Designing a nanobody against GlcG

The target is protein GlcG from Pseudomonadales: MHNRPVLDGNDIDQMLNAATREALANGWAVSVALVDEGGHLLAFRRLPGASPSSARIAIDKARSAALTRRPTRFFADMLAAGELGAGSLHGVIPMGGGLPVLHGEHALGGIAASGVKSEFDVLIAAAGLAALSLEQFP

The starting nanobody, numbered sequentially along its chain: QVQLQESGGGLVQPGGSLRLSCAASGSLSGAEYVGWYRQAPGKQREPVAISSSGGNASYAEPVKGRFTISRDNAQNKVYLQMNSLKPEDTAVYYCWLLGPGIRGQSWGQGTQVTVSS

Modelled complex:
């Protein structure tokens, strides 16, 4: 057994708020989700105007990124290359917009947005990652 | 953290073309995304073009069909080809990169593009 870092309440709040600010600054009506290293929901926000379907899709993207430790885009690229099995992987979302929360060798969770083009969804998720205040990082 | 430096900006007439270049201090092969943002005077910085590691690209609506993002992993450069330029394209253009990890984002210093008749 050994210890692992985990996201605390301040980390979660800062990430969710930064992703929200990015979406609002661009006029993007999305849902934003943050999950832990096991893919369980830590925080969620559906912005005004975001479709109901965006809520579950954002959560599923965040879980996929956390569990696979890969951007959800990786699996979208597999489908585009003709690797159709990517669409059948259990718990995997083959759509961009989800990013793993990685620090060194540790996976801390996943963050995602859904509601606009996947390349813009990922900018929202990236803004959330950038807000993570781990002051000891080089 | 990868350092980014833009070049290729300048003054151009409406309808003209420019090619922006972004030199990266490290390998682009590890970058999940590369992109270009712009900031016009008095406005917030906005995304222009983003490309994934698999080569798919998305463009902001005002530039779709006129701008093309590309990368050269061998030279560690990202490009933005800007055609049919309009006065509303006047802005400082910033190169952006997202690599793995929390500190994987990098921004360039910006290059001025001015479209004036």
């Amino acid at each position: 057994m050994h210890n692992r870092p985990v996201l605390d309440g301040n980390d979660i709040d800062q990430m969710l708020n930064a992703a929200t600010r990015e979406a609002l600054a661009n006029g993007w009506a999305v849902s934003v989700a943050l999950v832990d290293e096991g893919g369980h929901l830590l925080a969620f926000r559906r912005l005004p105007g975001a479709s109901p379907s965006s809520a579950r899709i954002a959560i599923d993207k965040a879980r996929s990124a956390a569990l696979t430790r890969r951007p959800t885009r990786f699996f979208a690229d597999m489908l585009a290359a003709g690797e159709l099995g990517a669409g059948s992987l259990h718990g995997v979302i083959p759509m961009g917009g989800g990013l793993p929360v990685l620090h060194g060798e540790h996976a801390l969770g996943g963050i995602a947005a859904s509601g606009v083009k996947s390349e813009f969804d990922v900018l929202i998720a990236a803004a959330g990652l950038a807000a993570l205040s781990l002051e000891q990082f080089p | 953290q990868v350092q980014l430096q833009e070049s290729g900006g300048g003054l151009v007439q409406p309808g003209g073309s420019l090619r922006l270049s972004c030199a990266a201090s490290g390998s682009l092969s590890g970058a999940e995304y590369v992109g270009w943002y712009r900031q016009a005077p008095g406005k917030q910085r906005e995304p222009v073009a983003i490309s994934s590691s698999g080569g798919n690209a998305s463009y902001a609506e005002p530039v779709k069909g006129r701008f093309t993002i590309s990368r050269d992993n061998a030279q560690n450069k990202v490009y933005l080809q800007m055609n049919s330029l309009k006065p509303e394209d006047t802005a400082v253009y910033y190169c952006w990169l997202l690599g793995p990890g929390i500190r994987g984002q990098s921004w360039g210093q910006g290059t001025q593009v001015t479209v004036s008749s």

All structures and outcomes here are computed predictions, and none has been checked by experiment.

1. What does E32D+N56S do to affinity for the target? It is predicted to raise it, and this variant becomes the incumbent. In the binder's CDR1, E32 rests against target P71, whereas the shorter D32 forms a salt bridge with target R73. In CDR2, N56 grazes target R73 and D77, while S56 grazes E119 instead. Framework P47 loses touch with target F120. The new charge pair is a plausible source of the gain, though neither mutation is tested alone.

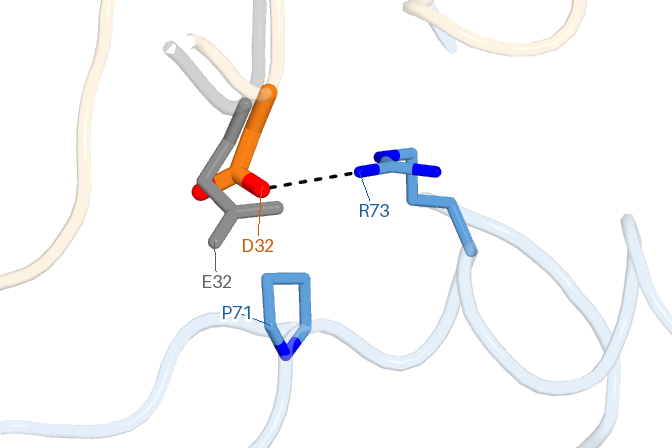
E32D is shown near target P71 and R73, with the old side chain gray, the new one orange and target residues blue. Each close-up shows one of several predicted models, with close polar atoms joined by dashes; only those that persist from model to model count as bonds in the text.

2. Does the S53I+R103K variant hold on to the target more tightly? Seemingly not; its predicted grip loosens greatly. Binder S53 in CDR2 hydrogen-bonds to target R73, while isoleucine has no hydroxyl and finds no lasting partner. In CDR3, R103 lies against target L134, but lysine only skims A130 and L132. Binder Q105 also loses its hydrogen bond to the backbone of target A126, although P47 regains target F120. The cost could lie in either loop.

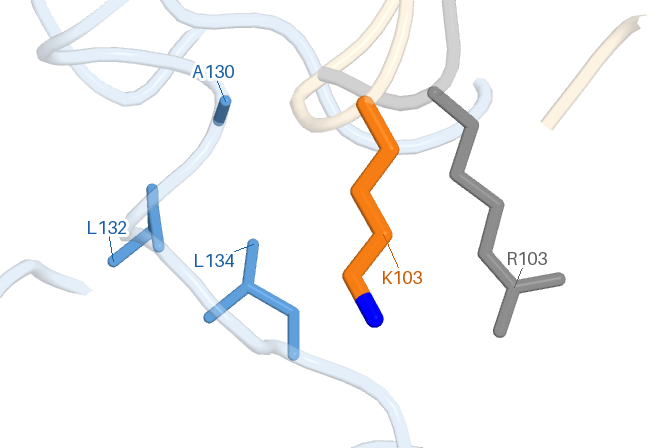
R103K is shown with target A130, L132 and L134.

3. What is the verdict on D32I+S58D? It is predicted to be highly detrimental. Binder I32 leans on target P71 and cannot keep the salt bridge that D32 makes with R73. In CDR2, S58 hydrogen-bonds to target E119 and touches F120. Aspartate there pairs with R73, but it also brings a negative charge beside E119, and the binder shifts. Trading a hydrogen bond for repulsion probably contributes to the loss.

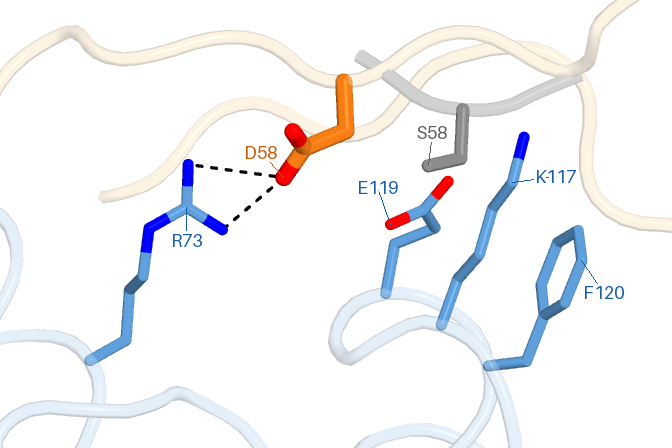
S58D is shown with target R73, K117, E119 and F120.

4. What does D32T+I50K do to binding? It sharply weakens predicted binding, and the variant cannot be placed reliably on the target. In the incumbent, D32 pairs with target R73, and I50 in CDR2 nestles against target E119, F120 and L123. Threonine removes the first charge, while lysine brings a charge to a largely nonpolar patch. Burying that charge could be costly even with E119 nearby, but there are no dependable new contacts to confirm this.

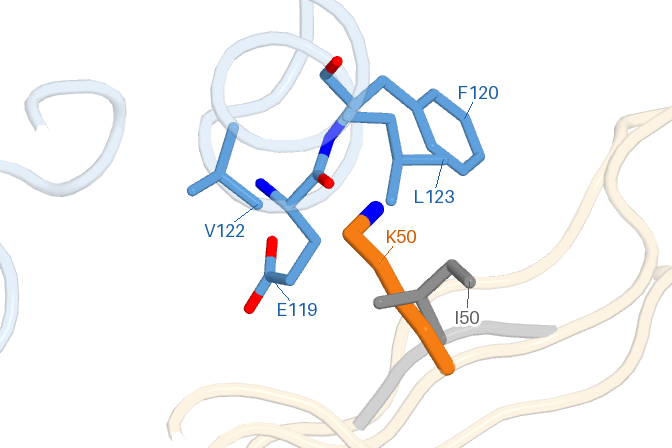
I50K is shown with target E119, F120, V122 and L123, with the variant laid onto the earlier design's pose.

5. How does affinity respond to Y33W+I102L? It is predicted to fall steeply, and no trustworthy binding arrangement emerges. The incumbent's Y33 in CDR1 lies against target R73 and V122. Its I102 in CDR3 makes a backbone-to-backbone hydrogen bond with target L102 and contacts H103, L132 and L134. Both mutations look conservative, but tryptophan is bulkier and leucine branches differently, so at least one site may demand a close fit.

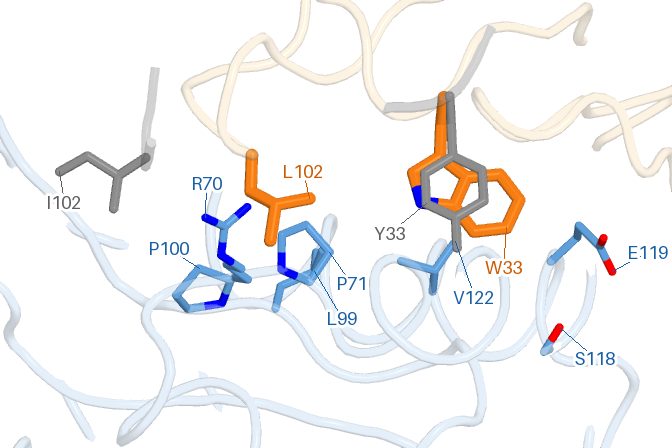
Binder I102L and Y33W are shown with target R70, P71, L99, P100, S118, E119 and V122, with the variant laid onto the earlier design's pose.

6. Does the S53M+G99R variant grip the target more firmly? Seemingly yes; its predicted grip tightens, and it becomes the incumbent. Binder M53 gives up serine's hydrogen bond to target R73 and only brushes D77, while position 99 in CDR3 has no consistent partner before or after. Elsewhere, framework Q44 gains a hydrogen bond to the backbone of target A25, framework E61 forms a salt bridge with target K117, and binder S58 meets K117 too. Binder I102 and R103 leave target L134. The benefit may be indirect, since the mutated residues' own contacts do not explain it.

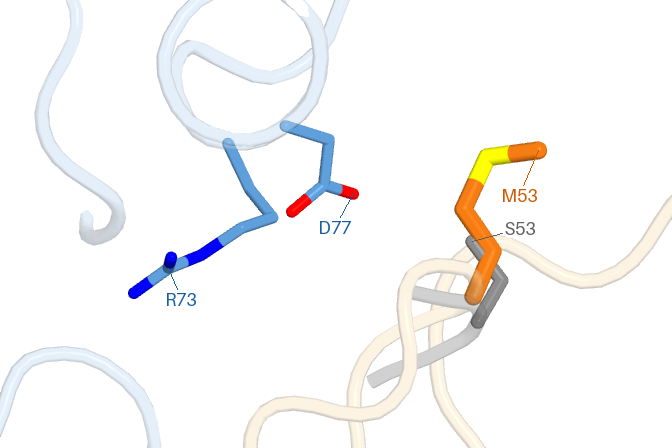
S53M is shown with target R73 and D77.

7. What is the verdict on Y59R+L98E? The prediction is strongly detrimental, with the binder docking in a different way. The backbone of Y59 in CDR2 hydrogen-bonds to target K117, whereas R59 merely grazes L123. In CDR3, L98 fills a nonpolar spot against target L99 and A126, but E98 ends up by target P71 and P100. A carboxylate probably suits the original spot poorly, and an arginine near K117 may add repulsion.

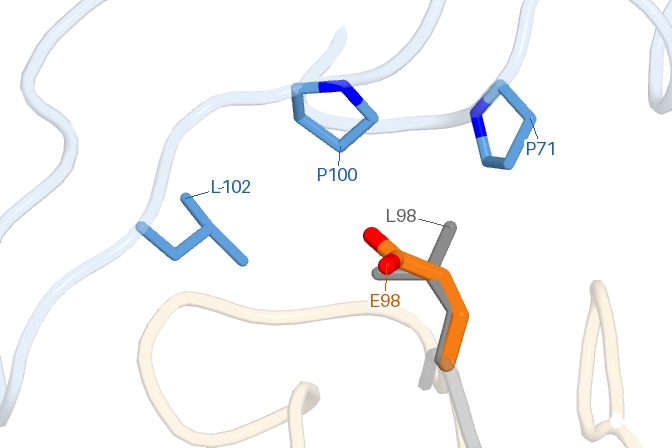
L98E is shown with target P71, P100 and L102, with the old binder laid onto the new pose.

8. What does I50T+S52P do to binding? It weakens predicted binding. The smaller, polar T50 hydrogen-bonds to target R73 in place of isoleucine's contacts with E119, F120 and L123. Binder S52 rests on R73, but proline only skims R73 and D77. As the binder shifts, its Y33 leaves target V122, meets P71 and hydrogen-bonds to D77 and the F74 backbone. The framework loses its hold on target A25 and W28. The new hydrogen bonds apparently fail to repay the lost contacts.

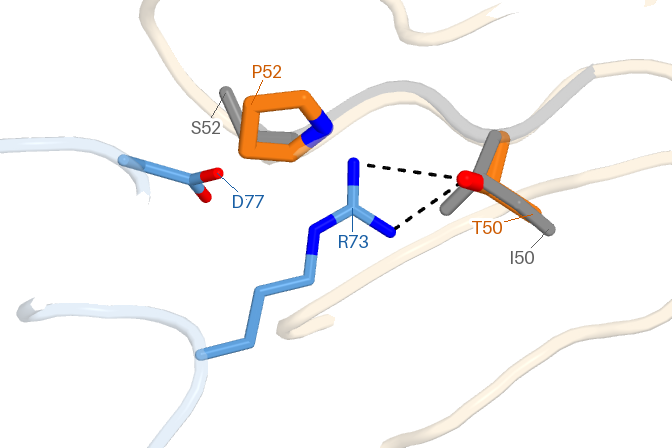
I50T and S52P are shown with target R73 and D77, with the old binder laid onto the new pose.

9. What happens to affinity with G54Y+Y59N? It is predicted to drop. In CDR2, the backbone of G54 hydrogen-bonds to target D77, while tyrosine simply lies against that residue. Binder N59 loses the backbone hydrogen bond to target K117 and only brushes K117 and F120. Binder S58 and E61 also let go of K117, and R103 loses a hydrogen bond to the backbone of target S133. These side-chain changes may disturb how CDR2 presents its backbone.

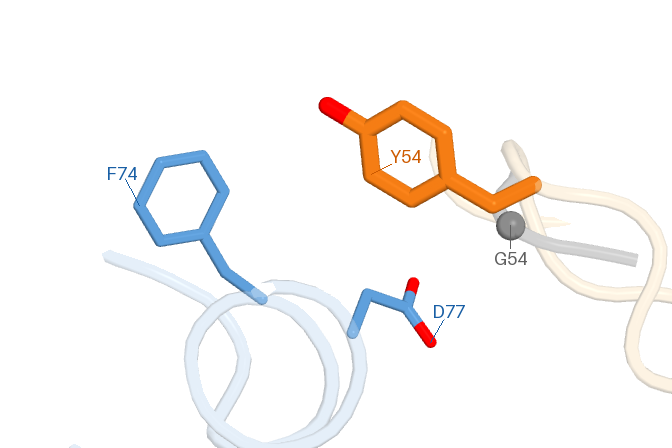
G54Y is shown with target F74 and D77.

10. Does the D32R+S52Y variant hold the target more tightly? Seemingly not; its predicted grip is far looser, and its position on the target is uncertain. In the current incumbent, D32 rests against target P71, and the small S52 sits against target R73. Arginine could bring an unwelcome positive charge toward R73, while tyrosine could crowd it. Neither explanation can be checked without a reliable complex.

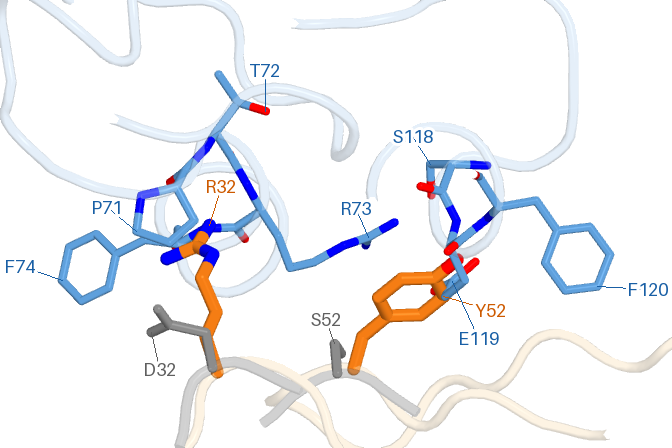
D32R and S52Y are shown with target P71, T72, R73, F74, S118, E119 and F120, with the variant laid onto the earlier design's pose.

11. What is the verdict on S56N+R99G? It is predicted to be very detrimental. Both mutations restore starting residues. The incumbent's S56 hydrogen-bonds to target E119, which asparagine only grazes, and binder position 99 again has no regular partner either way. Binder Q44 loses its bond to target A25, I50 leaves target F120, and S58 leaves target K117. Serine seems better sized for E119, but an indirect role for R99 is also possible.

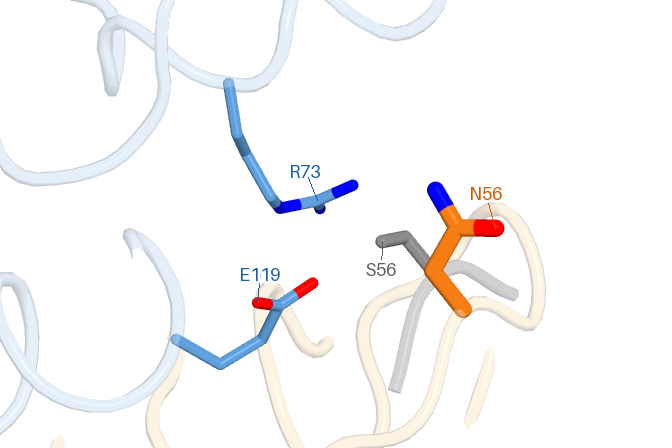
S56N is shown with target R73 and E119.

12. What does M53F+P100G do to binding? Binding is predicted to weaken. Binder M53 lightly touches target D77, binder P100 in CDR3 lightly touches target L102, and neither replacement keeps a contact. Binder P47 gains target N26 and I102 settles against target L102, but the bonds from Q44, E61 and R103 to target A25, K117 and S133 disappear. Local contacts explain little here; glycine may loosen a loop that proline holds in shape.

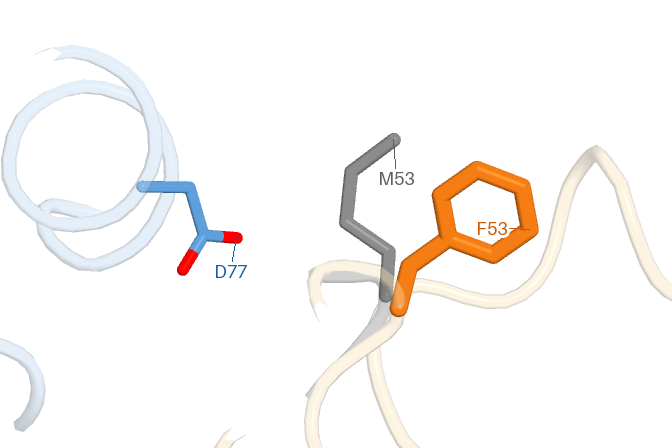
M53F is shown with target D77.

13. What does L98I+I102T do to affinity? It is predicted to reduce it greatly. Binder I98 keeps leucine's contact with target L99 but loses A126. The incumbent's I102 bonds to the backbone of target L102 and lies against H103, L132 and F137, whereas T102 only skims target L102, G104 and E105. Binder Q44, S52 and G54 also lose target A25, R73 and D77, respectively. Threonine may be too small and polar to anchor CDR3, though the reshaped side chain at 98 could share the cost.

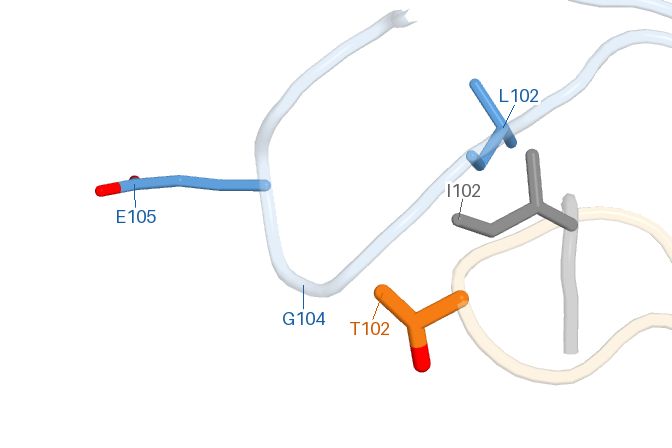
I102T is shown with target L102, G104 and E105, with the old binder laid onto the new pose.

14. Does the Y33N+I102T variant cling to the target more tightly? Seemingly not; its predicted grip slackens severely, with no dependable docking arrangement. Asparagine removes the binder ring that lies against target R73 and V122, and threonine shrinks the side chain that meets target H103, L132 and F137. Stripping nonpolar surface from two separate sites plausibly leaves too little to seat the binder.

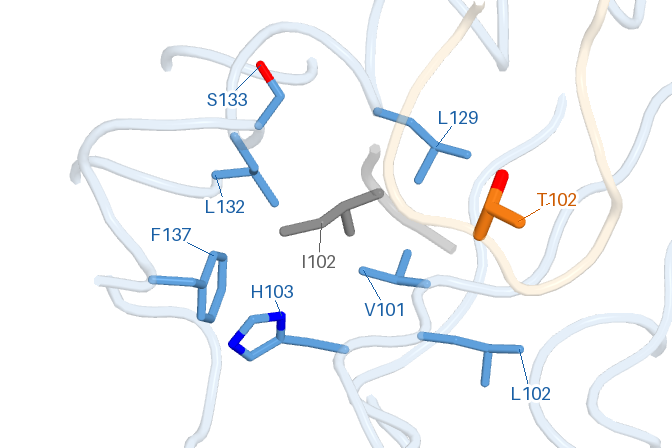
I102T is shown with target V101, L102, H103, L129, L132, S133 and F137, with the variant laid onto the earlier design's pose.

15. What is the verdict on S56N+G101Y? It is predicted to be detrimental. Binder N56 rests on target R73 instead of hydrogen-bonding to E119. In CDR3, G101 brushes target L102 and L129, but tyrosine lies against R70 and P71 as the binder shifts. Binder S52 picks up a hydrogen bond to E119, P47 meets target N26, and P100 meets P71. Meanwhile binder D32, Y33 and Q44 lose target P71, R73 and A25, respectively. The ring may need more room than the original arrangement offers.

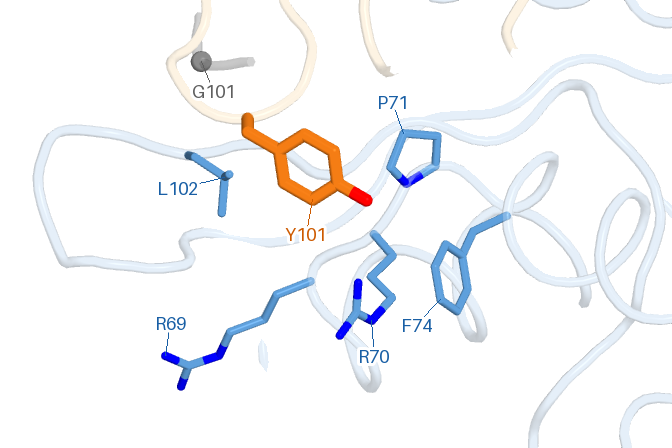
G101Y is shown with target R69, R70, P71, F74 and L102, with the old binder laid onto the new pose.

16. What does Y33A+G101P do to binding? It greatly weakens predicted binding, and the binder adopts another orientation. Binder A33 gives up tyrosine's contacts with target R73 and V122 and only grazes A126. P101 brushes target L102, as glycine does, but no longer L129. Losing the ring probably removes a support, and proline may force an unsuitable bend into CDR3.

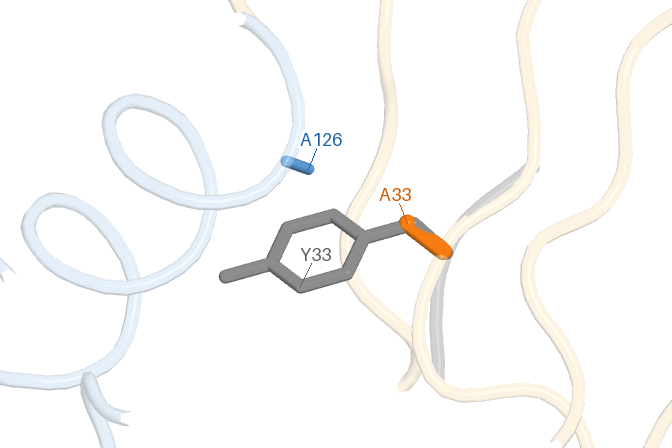
Y33A is shown with target A126, with the old binder laid onto the new pose.

The best design is the incumbent from variant 6, carrying E32D+S53M+N56S+G99R. It is predicted to bind far better than the start, and its modelled interface is confident.

Its sequence is: QVQLQESGGGLVQPGGSLRLSCAASGSLSGADYVGWYRQAPGKQREPVAISSMGGSASYAEPVKGRFTISRDNAQNKVYLQMNSLKPEDTAVYYCWLLRPGIRGQSWGQGTQVTVSS

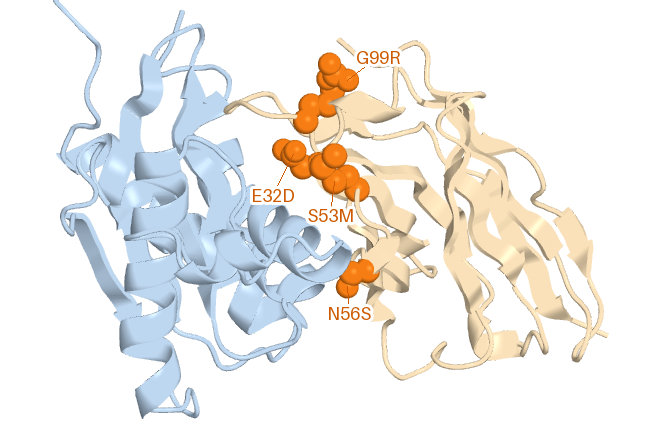
The whole final complex is shown with the target pale blue, the binder pale orange and the side chains that differ from the start as orange spheres.

Because every variant pairs two mutations, this target's preferences at single positions remain inferences. The predictions favor a nonpolar core over the target helix bearing F120, V122, L123 and A126. Binder I50 covers F120 and L123, framework Y37, P47 and CDR3 W96 also meet L123, and L98 joins A126 to target L99. Binder Y33 spans target V122 and R73, while I102 combines a backbone bond to target L102 with contacts to H103, L132 and F137.

Around that core, the predictions favor small polar residues in CDR2: S56 and S58 bonding to target E119, S52 beside R73, and G54 offering its backbone to D77. Binder Y59 and the acidic E61 hold target K117, while Q44, R103 and Q105 bond to the target backbone at A25, S133 and A126. Binder D32 belongs to the favored set, although it ends beside target P71 without its earlier salt bridge, as do M53 and R99 despite little direct contact.

The predictions disfavor charged or polar replacements in the core, an acid facing target E119, and bulky rings at binder positions 52, 54 and 101. They also favor keeping binder Y33, L98 and I102 exactly as they are, since even variants with similar side chains there are predicted to bind far worse.